How can a small helical protein grip a surface where greasy side chains lie among charged ones? Covering the first kind risks stripping water from the second. The target here is a domain from a bacterial HEAT repeat domain-containing protein, and the binder is a 71-residue minibinder.

Target: MDYVDELTSGRTPLVKKAAKKILKGKLKGYGPFLHQALEGEMEKPKSWESQMYLLYAIAATDCTEEVPYLKSLLLRDIPTPVTYRSLAVAIAYLENLETENLSFVYESLESNNFSQVAGACAAIYMKKIVLKDDDFNKIMFYVTQPKYLEHIGKVTNPFLFILAASYLYPEENRQKIVDFSRQFDISIVKDLINDVTKGKDGRRIRLF

Starting binder: DDLFDDFSIRFIIFLAAFDFLFDLAENGHSEEEIDEYLDEFVDNVDDDDDDDDDDRDDLRAIRRWFFRYRR

Predicted complex (target, then binder):
Amino acid sequence: MDYVDELTSGRTPLVKKAAKKILKGKLKGYGPFLHQALEGEMEKPKSWESQMYLLYAIAATDCTEEVPYLKSLLLRDIPTPVTYRSLAVAIAYLENLETENLSFVYESLESNNFSQVAGACAAIYMKKIVLKDDDFNKIMFYVTQPKYLEHIGKVTNPFLFILAASYLYPEENRQKIVDFSRQFDISIVKDLINDVTKGKDGRRIRLF
Amino acid sequence: DDLFDDFSIRFIIFLAAFDFLFDLAENGHSEEEIDEYLDEFVDNVDDDDDDDDDDRDDLRAIRRWFFRYRR
């Protein structure tokens, strides 16, 4: 199927539909049209769904040439948290986030943007990155700052992604974040503590 | 290859939907109003696509997560 007409239509519902199909099918070859569509949709304050699907379609089809453009979008004053988080996840995937390649994570932590930091930590969780001790300690320092912990009940909190990923970590590091987490008397934290202490990926289990 | 496997695609869609619903709850919308927005979100996801059944399962899971964790 050819989605070029929908991507170039300038009509948000058609752009969203095409981007979703390209993302789910991982349909390569649409990079320039995805970029053009994203430029148009970024000018529309209420088009966060199409922006999200375009960003993830760019990442899922390995459009690595788009990374400079996507990073330029992080510098804008975008009012939509979903768009910032989706940018961070997409860039992390395109830059091949790995245990030995966390440069974008640290750039995101230093930005102090809640949604960008959340996206970087989500990428750590989604890619099953096993943090080395030094990186674990540095990331723990950032995500336990008051600006994040005051929103601990938010599912997209950067701290919760690191806690969720800790089932993969050495026991000492897992126990550190688990012990720290016990101060929070809320269901999402209690569930994650229970999951990771049993060696389980609770976010995958509870999602399905 | 691990880039955007089926779980990851569903997970990022969930995060976006959940942010939207969480913002509604923080702004004082009732459970009935949130259910109405969930139904509207289903209709937007469900329009004439080939994968309708998977989308309904996703939205059922979104509802379950939201009401479990909204506190």
């Amino acid at each position: 199927m050819d989605y070029v007409d929908e991507l170039t239509s300038g009509r948000t519902p058609l752009v969203k539909k095409a981007a979703k199909k390209i993302l789910k099918g991982k349909l390569k070859g649409y990079g320039p049209f995805l970029h053009q569509a994203l430029e148009g949709e970024m000018e529309k304050p209420k088009s966060w769904e199409s922006q999200m699907y375009l960003l993830y379609a760019i990442a899922a089809t390995d459009c690595t040439e788009e990374v400079p453009y996507l990073k330029s979008l992080l510098l804008r004053d975008i009012p939509t948290p979903v768009t910032y988080r989706s940018l961070a996840v997409a860039i992390a995937y395109l830059e091949n986030l790995e245990t030995e390649n966390l440069s974008f994570v640290y750039e995101s932590l230093e930005s102090n943007n809640f949604s960008q930091v959340a996206g970087a930590c989500a990428a750590i969780y989604m890619k099953k990155i096993v943090l080395k001790d030094d990186d674990f300690n540095k990331i723990m320092f950032y995500v336990t700052q008051p600006k994040y912990l005051e929103h601990i009940g938010k599912v997209t909190n950067p701290f919760l992604f690191i806690l969720a990923a800790s089932y993969l970590y050495p026991e000492e590091n897992r126990q550190k974040i688990v012990d720290f987490s016990r101060q929070f008397d809320i269901s999402i934290v209690k569930d994650l503590i229970n999951d990771v202490t049993k060696g389980k990926d609770g976010r995958r289990i509870r999602l399905f | 290859d691990d880039l955007f496997d089926d779980f990851s695609i569903r997970f990022i869609i969930f995060l976006a939907a959940f942010d939207f619903l969480f913002d509604l709850a923080e702004n004082g919308h009732s459970e009935e109003e949130i259910d109405e927005y969930l139904d509207e979100f289903v209709d937007n996801v469900d329009d004439d696509d080939d994968d309708d059944d998977d989308d309904r399962d996703d939205l059922r899971a979104i509802r379950r997560w939201f009401f479990r964790y909204r506190r």

All structures and outcomes come from computation, with nothing measured in an assay. Each round mutates the best binder so far, called the parent. Mutated residues are always the binder's, and the partners they touch are the target's.

## Round 1

Leu3 lies against target Tyr93, Ile9 against Leu23 and Ala16 against Met52. What does p.Leu3Asn + p.Ile9Phe + p.Ala16Tyr do?

Predicted affinity falls sharply, and the parent stays. No reliable complex emerges, so crowding by the new rings is only a guess.

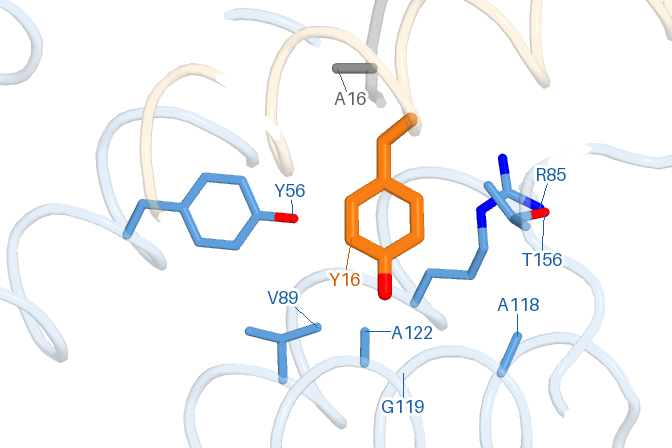
p.Ala16Tyr near target Tyr56, Arg85 and Val89, with the old side chain gray, the new one orange and target residues blue. These views use one predicted model apiece and draw its polar contacts as dashes; the text counts only contacts that most of the models share.

## Round 2

Ile12 touches target Tyr56 and Met126, Phe20 touches Trp48, and Val45 grazes Lys20. How does p.Ile12Leu + p.Phe20Met + p.Val45Arg fare?

It is predicted to bind better and becomes the parent. Leu12 additionally reaches target Val89, while Met20 retains Trp48. Arg45, though near positive Lys20, forms a salt bridge with Glu49 and a hydrogen bond with Tyr53. Improved packing and charge pairing may both contribute.

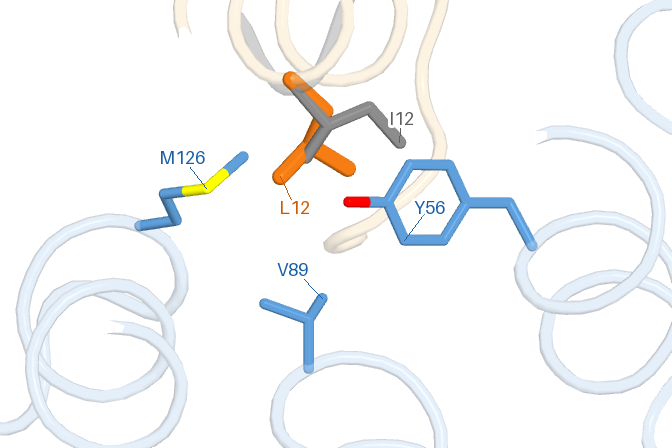
p.Ile12Leu with target Tyr56, Val89 and Met126.

## Round 3

Ile9 meets target Leu23 and Lys24, and Phe11 nestles among Tyr125, Met126, Phe161, Arg203 and Leu207. What follows from p.Ile9Phe + p.Phe11Lys?

This variant scores far below the parent and is dropped. Its placement is uncertain, but lysine plausibly suits Phe11's largely nonpolar surroundings poorly.

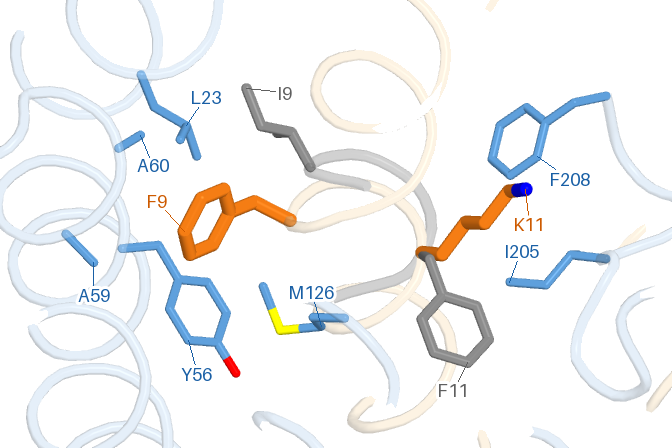
p.Phe11Lys and p.Ile9Phe with target Leu23, Tyr56, Met126 and Phe208.

## Round 4

Phe4 contacts target Leu23, Tyr56, Ala59, Ala60 and Tyr93, and its backbone hydrogen-bonds to Lys26. Phe14 touches Leu207, and Met20 touches Trp48. What about p.Phe4His + p.Phe14Ile + p.Met20Pro?

A much weaker binder is expected, so the parent remains. There is no trustworthy structure to inspect. Histidine may be too polar for the pocket, and proline may disrupt the first helix.

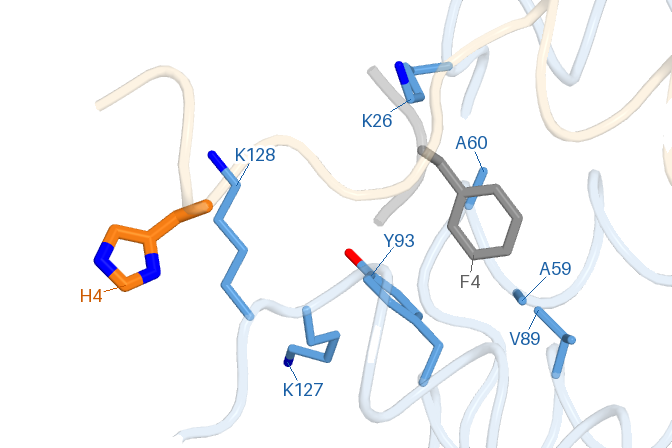
p.Phe4His, overlaid on the earlier pose, near target Ala59, Ala60 and Tyr93.

## Round 5

Asp1 brushes target Lys127, Phe14 rests on Leu207, and Asp55 brushes Lys20. Where does p.Asp1Ala + p.Phe14Pro + p.Asp55Lys lead?

Predicted affinity drops steeply, and none of these is kept. The binding mode is unresolved. Proline lacks the amide hydrogen that a helix uses, and Lys55 could repel the target's lysines.

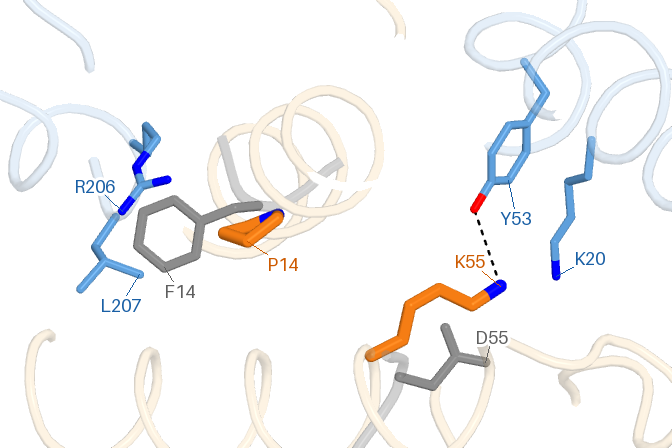
p.Phe14Pro and p.Asp55Lys with target Lys20, Tyr53, Arg206 and Leu207.

## Round 6

Leu3 touches target Tyr93, Met126 and Lys127, while Asp53 has no regular partner. What is the effect of p.Leu3Met + p.Asp53Glu?

The pair is expected to enhance affinity and is carried forward. Met3 keeps target Tyr93 and Lys127 and trades Met126 for Ala123, perhaps because its flexible chain fits better. Glu53 remains unpartnered. Elsewhere, binder Asp23 and Asp49 gain salt bridges to target Lys154 and Lys21, so the credit is uncertain.

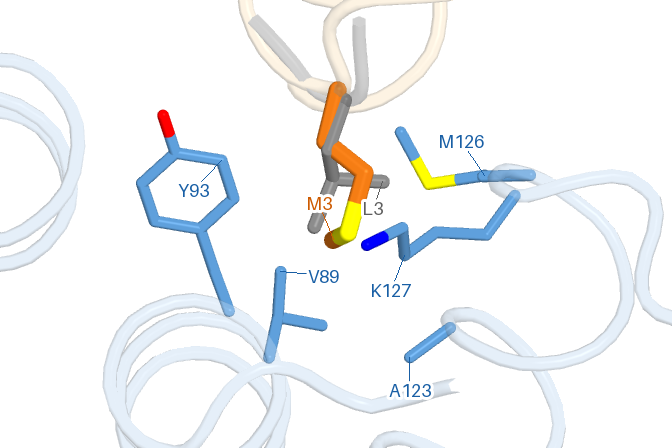
p.Leu3Met with target Tyr93, Ala123, Met126 and Lys127.

## Round 7

Phe4 occupies the target pocket between Tyr56 and Tyr93, and Phe11 contacts Tyr125, Met126, Phe161 and Leu207. What happens with p.Phe4Thr + p.Phe11Asn?

The variant is predicted to bind far worse and is discarded. The binder shifts, leaving Thr4 skimming target Arg203 and Arg206, and Asn11 against Arg206. Binder Phe7 moves onto target Leu23, Tyr56 and Ala59, Phe4's former partners. Small polar side chains apparently cannot anchor the original arrangement.

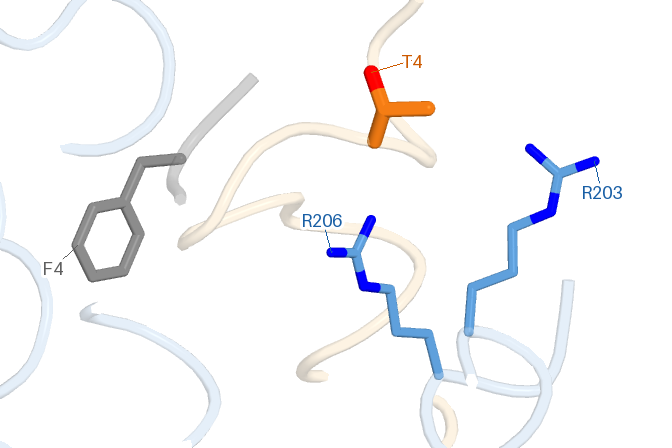
p.Phe4Thr near target Arg203 and Arg206, with the old binder overlaid on the new pose.

## Round 8

Asp1 has no lasting target contact, and Arg10 leans on target Phe208. How does p.Asp1Glu + p.Arg10Asn compare?

It scores below the parent, which stays. Glu1 is also unpartnered, and Asn10 only grazes Phe208, probably being too short to cover the ring. Binder Asp52 also loses a salt bridge to target Lys20.

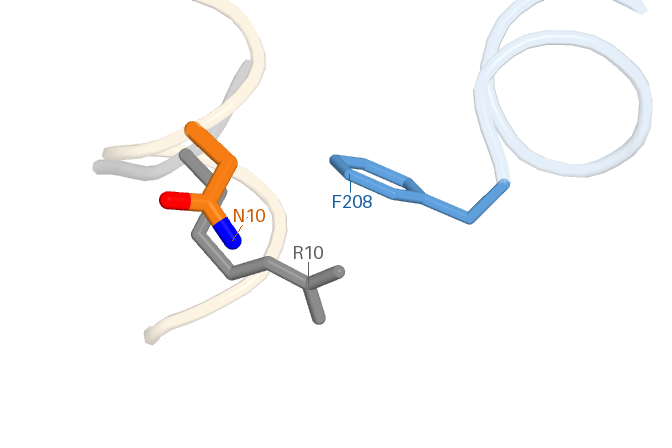
p.Arg10Asn beside target Phe208.

## Round 9

Leu12 sits against target Tyr56, Val89 and Met126. Asp19 pairs with Arg85 and hydrogen-bonds to Thr156, while Tyr69 touches Ser187 and Ile188 and hydrogen-bonds to Asp191. What comes of p.Leu12Met + p.Asp19Arg + p.Tyr69Leu?

The set is expected to reduce affinity greatly and is left behind. No dependable pose is found. Charge reversal at 19 is a likely contributor, since arginine would face target Arg85.

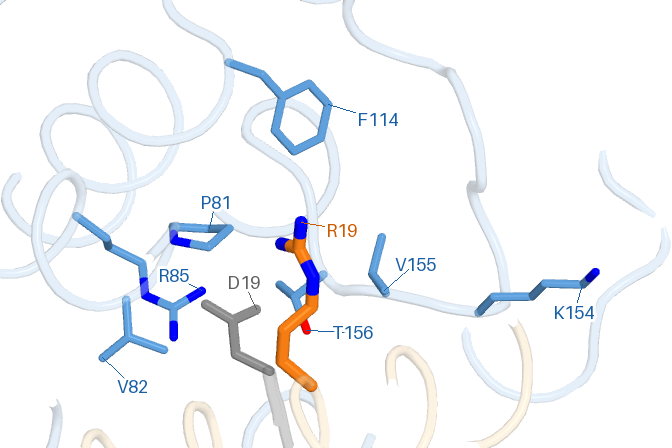
p.Asp19Arg near target Arg85, Lys154 and Thr156.

## Round 10

Phe4 fills its pocket by target Tyr56 and Tyr93, Ser8 skims Met126, and Ile13 touches Tyr53. What does p.Phe4Arg + p.Ser8Leu + p.Ile13Phe bring?

Predicted binding is far worse, and the parent holds. Leu8 settles against target Met126, but Phe13 only brushes Glu49, Met52 and Tyr53, and Arg4 finds no steady partner. As with histidine and threonine, the pocket seems to miss its hydrophobic ring.

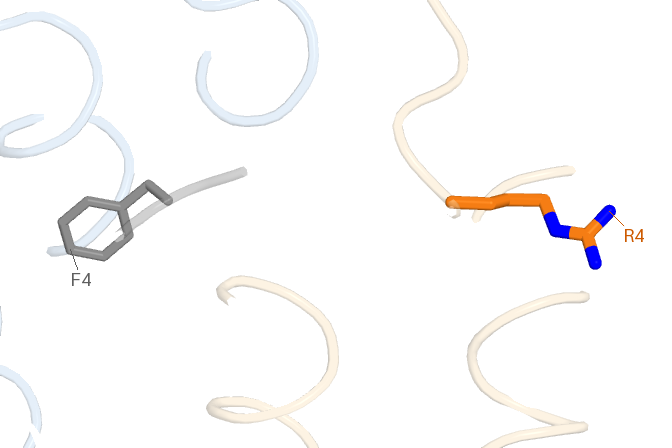
p.Phe4Arg, with the old binder overlaid on the new pose and no target residue close enough to draw.

## Round 11

Ile9 contacts target Leu23 and Lys24, and Asp49 forms a salt bridge with Lys21. How does p.Ile9Tyr + p.Asp49Gln turn out?

It is expected to be a much weaker binder and is not kept. Tyr9 retains both partners, while neutral Gln49 loses the bridge. The contacts hardly explain so large a drop, although poor accommodation of a ring at 9 would also fit rounds 1 and 3.

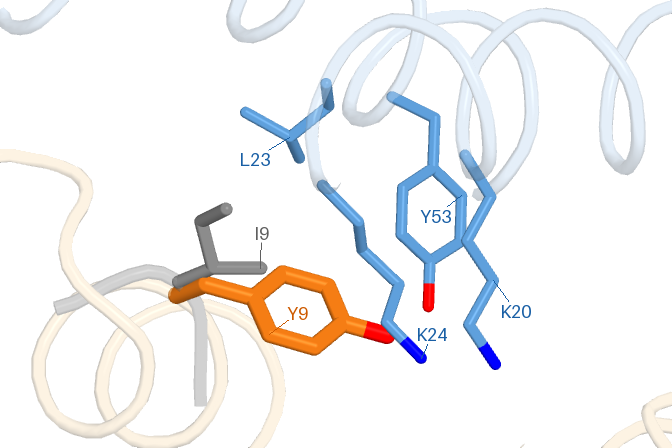
p.Ile9Tyr with target Lys20, Leu23, Lys24 and Tyr53.

## Round 12

Leu12 contacts target Tyr56, Val89 and Met126, and Tyr69 contacts Ser187, Ile188 and Asp191. What results from p.Leu12Ser + p.Tyr69Arg?

Predicted affinity falls a long way, leaving the parent in place. Ser12 touches target Met52 and hydrogen-bonds to Tyr56 but gives up Val89 and Met126. Arg69 has just a hydrogen bond to Ser187. These polar links probably cannot repay the lost packing.

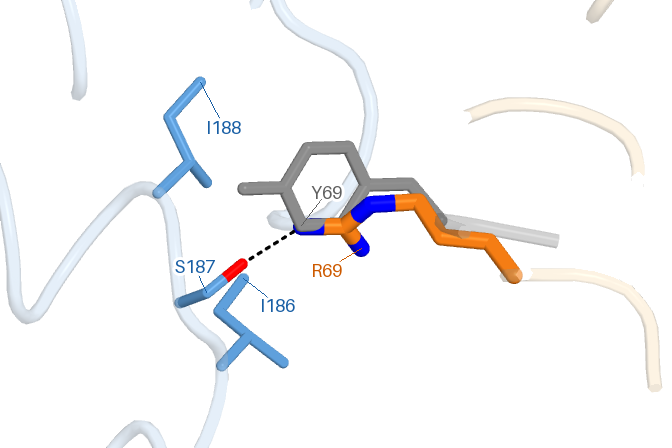
p.Tyr69Arg near target Ser187 and Ile188, with the old binder overlaid on the new pose.

## Round 13

Asp19 bonds with target Arg85 and Thr156, and Arg68 pairs with Asp191 while lying near Arg206. What about p.Asp19Leu + p.Arg68Gln?

The variant scores far below the parent and is set aside. Leu19 rests against target Pro81, Val82 and Arg85, and Gln68 has no regular contact. Both salt bridges disappear, and nonpolar packing seems a poor substitute.

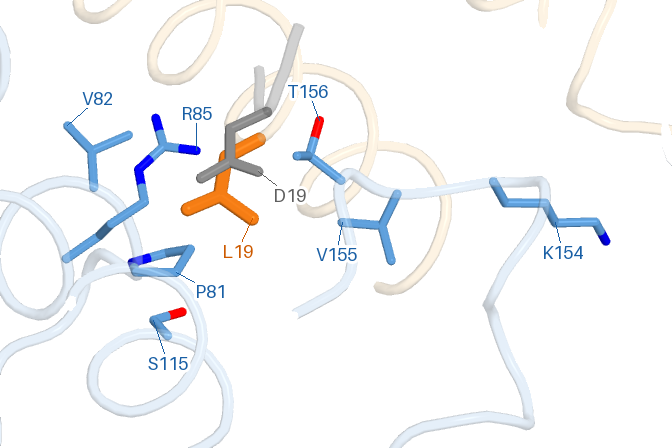
p.Asp19Leu with target Pro81, Val82, Arg85 and Thr156.

## Round 14

Leu15 touches target Thr156 and Phe161, with a backbone hydrogen bond to Arg85. Asn44 grazes Lys16, and Asp51 touches Lys24. How does p.Leu15Phe + p.Asn44Asp + p.Asp51Tyr do?

It is predicted to bind worse, so the parent continues. Phe15 keeps the packing but loses the hydrogen bond, perhaps because its bulk nudges the helix. Neither Asp44 nor Tyr51 holds a target contact.

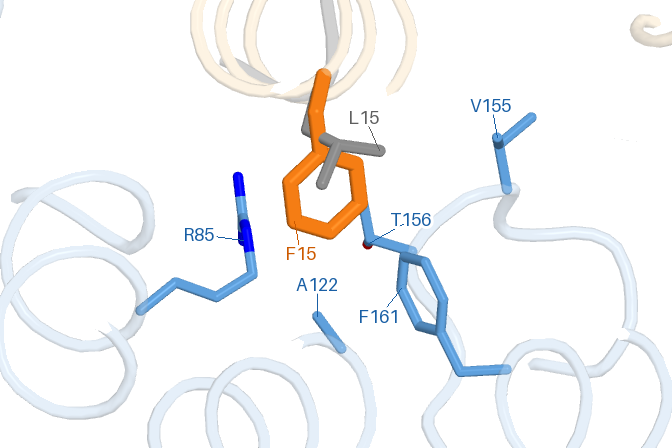
p.Leu15Phe with target Arg85, Thr156 and Phe161.

## Round 15

Phe14 lies on target Leu207, and Phe22 skims Gly153. What is the result of p.Phe14Arg + p.Phe22Asp?

Predicted affinity rises, making this the new parent. Arg14 hydrogen-bonds to the backbone of target Leu207 and lies against Phe208, combining a polar tip with a long stem in a way that isoleucine and proline cannot. Asp22 touches Lys154, whose charge may suit it. Either mutation could be responsible.

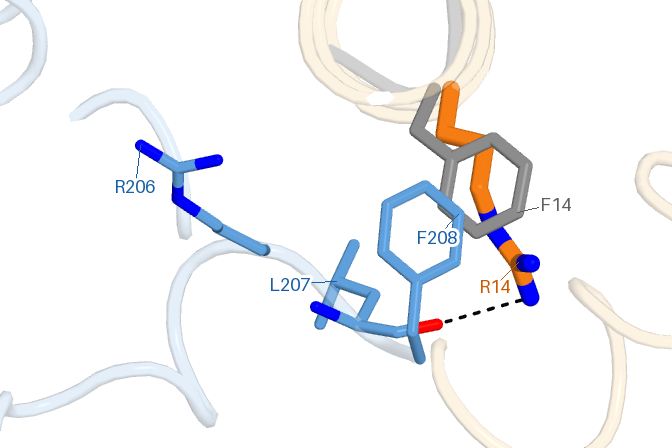
p.Phe14Arg with target Arg206, Leu207 and Phe208.

## Round 16

Phe18 spans target Val155 and Leu207, and Phe41 contacts Trp48 and Glu49. What does p.Phe18Leu + p.Phe41His change?

The pair is expected to reduce affinity and is dropped. Leu18 reaches only target Val155, while His41 loses Trp48 and merely brushes Glu49. Less hydrophobic coverage is the likely cost.

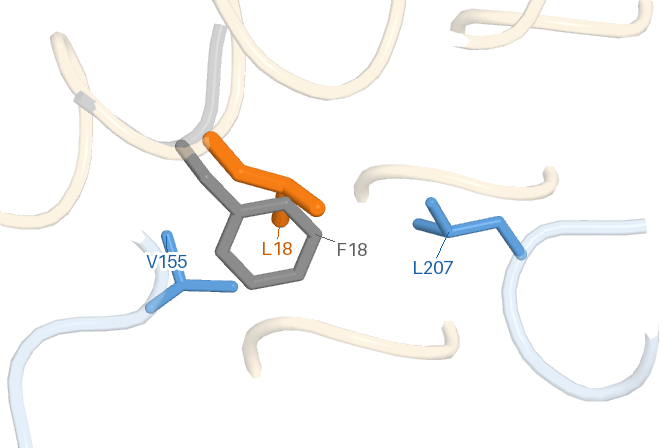
p.Phe18Leu with target Val155 and Leu207.

## Round 17

Asp5 brushes target Lys26, and Asp51 touches Lys24. What follows from p.Asp5Met + p.Asp51Phe?

Predicted affinity is essentially unchanged, and the parent is retained. Neither new side chain finds a lasting partner. The binder shifts, with Phe4 losing target Leu23 and Lys26 while Phe7 gains Tyr56 and Met126, so gains and losses may cancel.

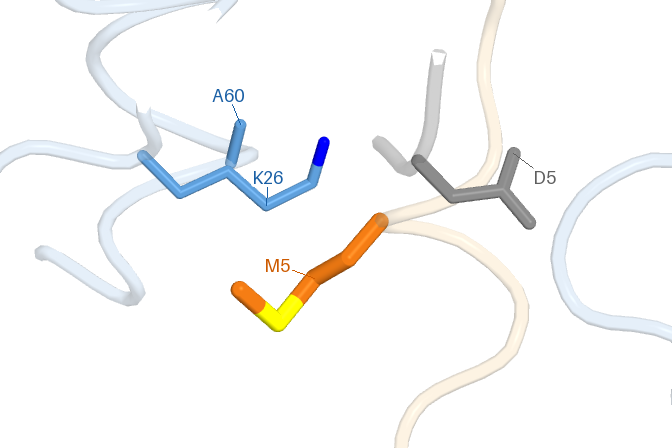
p.Asp5Met near target Lys26 and Ala60.

## Round 18

Tyr37 grazes target Trp48, and Asp55 forms a salt bridge with Lys20. How does p.Tyr37Phe + p.Asp55Leu fare?

It is expected to be a stronger binder and replaces the parent. Phe37 now rests on target Trp48, perhaps more easily without the hydroxyl, and binder Phe18 gains target Phe208. Leu55 has no steady contact. The lost bridge may matter little because binder Asp52 pairs with target Lys20 and Lys24.

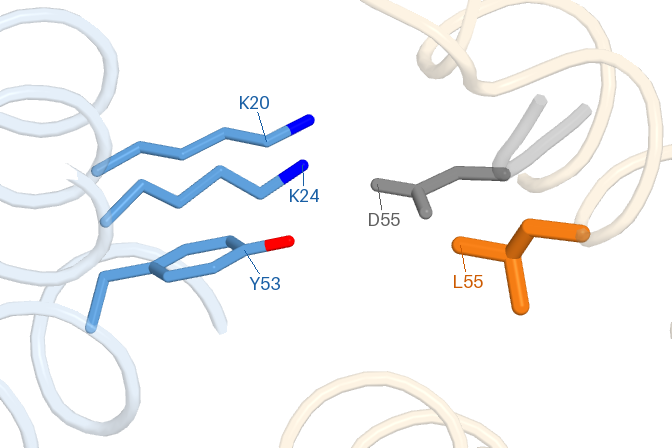
p.Asp55Leu near target Lys20, Lys24 and Tyr53.

## What the target wants

The round 18 design is the best overall, combining the mutations of rounds 2, 6, 15 and 18. It is predicted to bind far better than the start, with a confidently modelled interface.

Final binder: DDMFDDFSIRFLIRLAAFDMLDDLAENGHSEEEIDEFLDEFVDNRDDDDDDDEDLRDDLRAIRRWFFRYRR

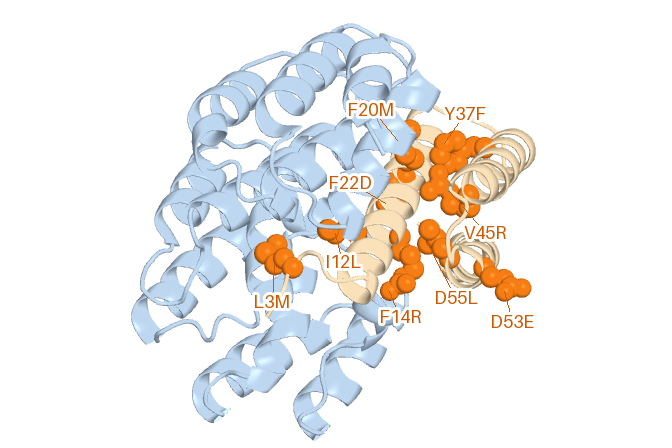
The final complex, with the target pale blue, the binder pale orange and side chains that differ from the start as orange spheres.

Because mutations always come in groups, preferences at single positions are inferences. The predictions favor a hydrophobic strip along the binder's opening loop and first helix. Phe4 fills the target pocket of Leu23, Tyr56, Ala59, Ala60 and Tyr93, with flexible Met3 alongside. Phe11 covers target Tyr125 and Met126, and Phe18 covers Val155 and Phe208. Aliphatic side chains suit binder positions 9, 12 and 15, facing target Leu23, Val89 and Phe161 respectively. Binder Met20, Phe37 and Phe41 gather around target Trp48.

Around this strip, the predictions favor matched polar groups. Binder Asp19 engages target Arg85 and Thr156, binder Asp22 and Glu26 meet Lys154, and binder Asp52 meets Lys20 and Lys24. Arginine suits binder position 14, reaching the target backbone at Arg206 and Leu207, and position 45, opposite target Glu49.

They disfavor polar replacements at binder positions 4, 11 and 12, rings at 9, proline in the first helix and loss of the acid at 19. Greasy side chains added at 5 and 51, where they find no partner, bring no predicted gain.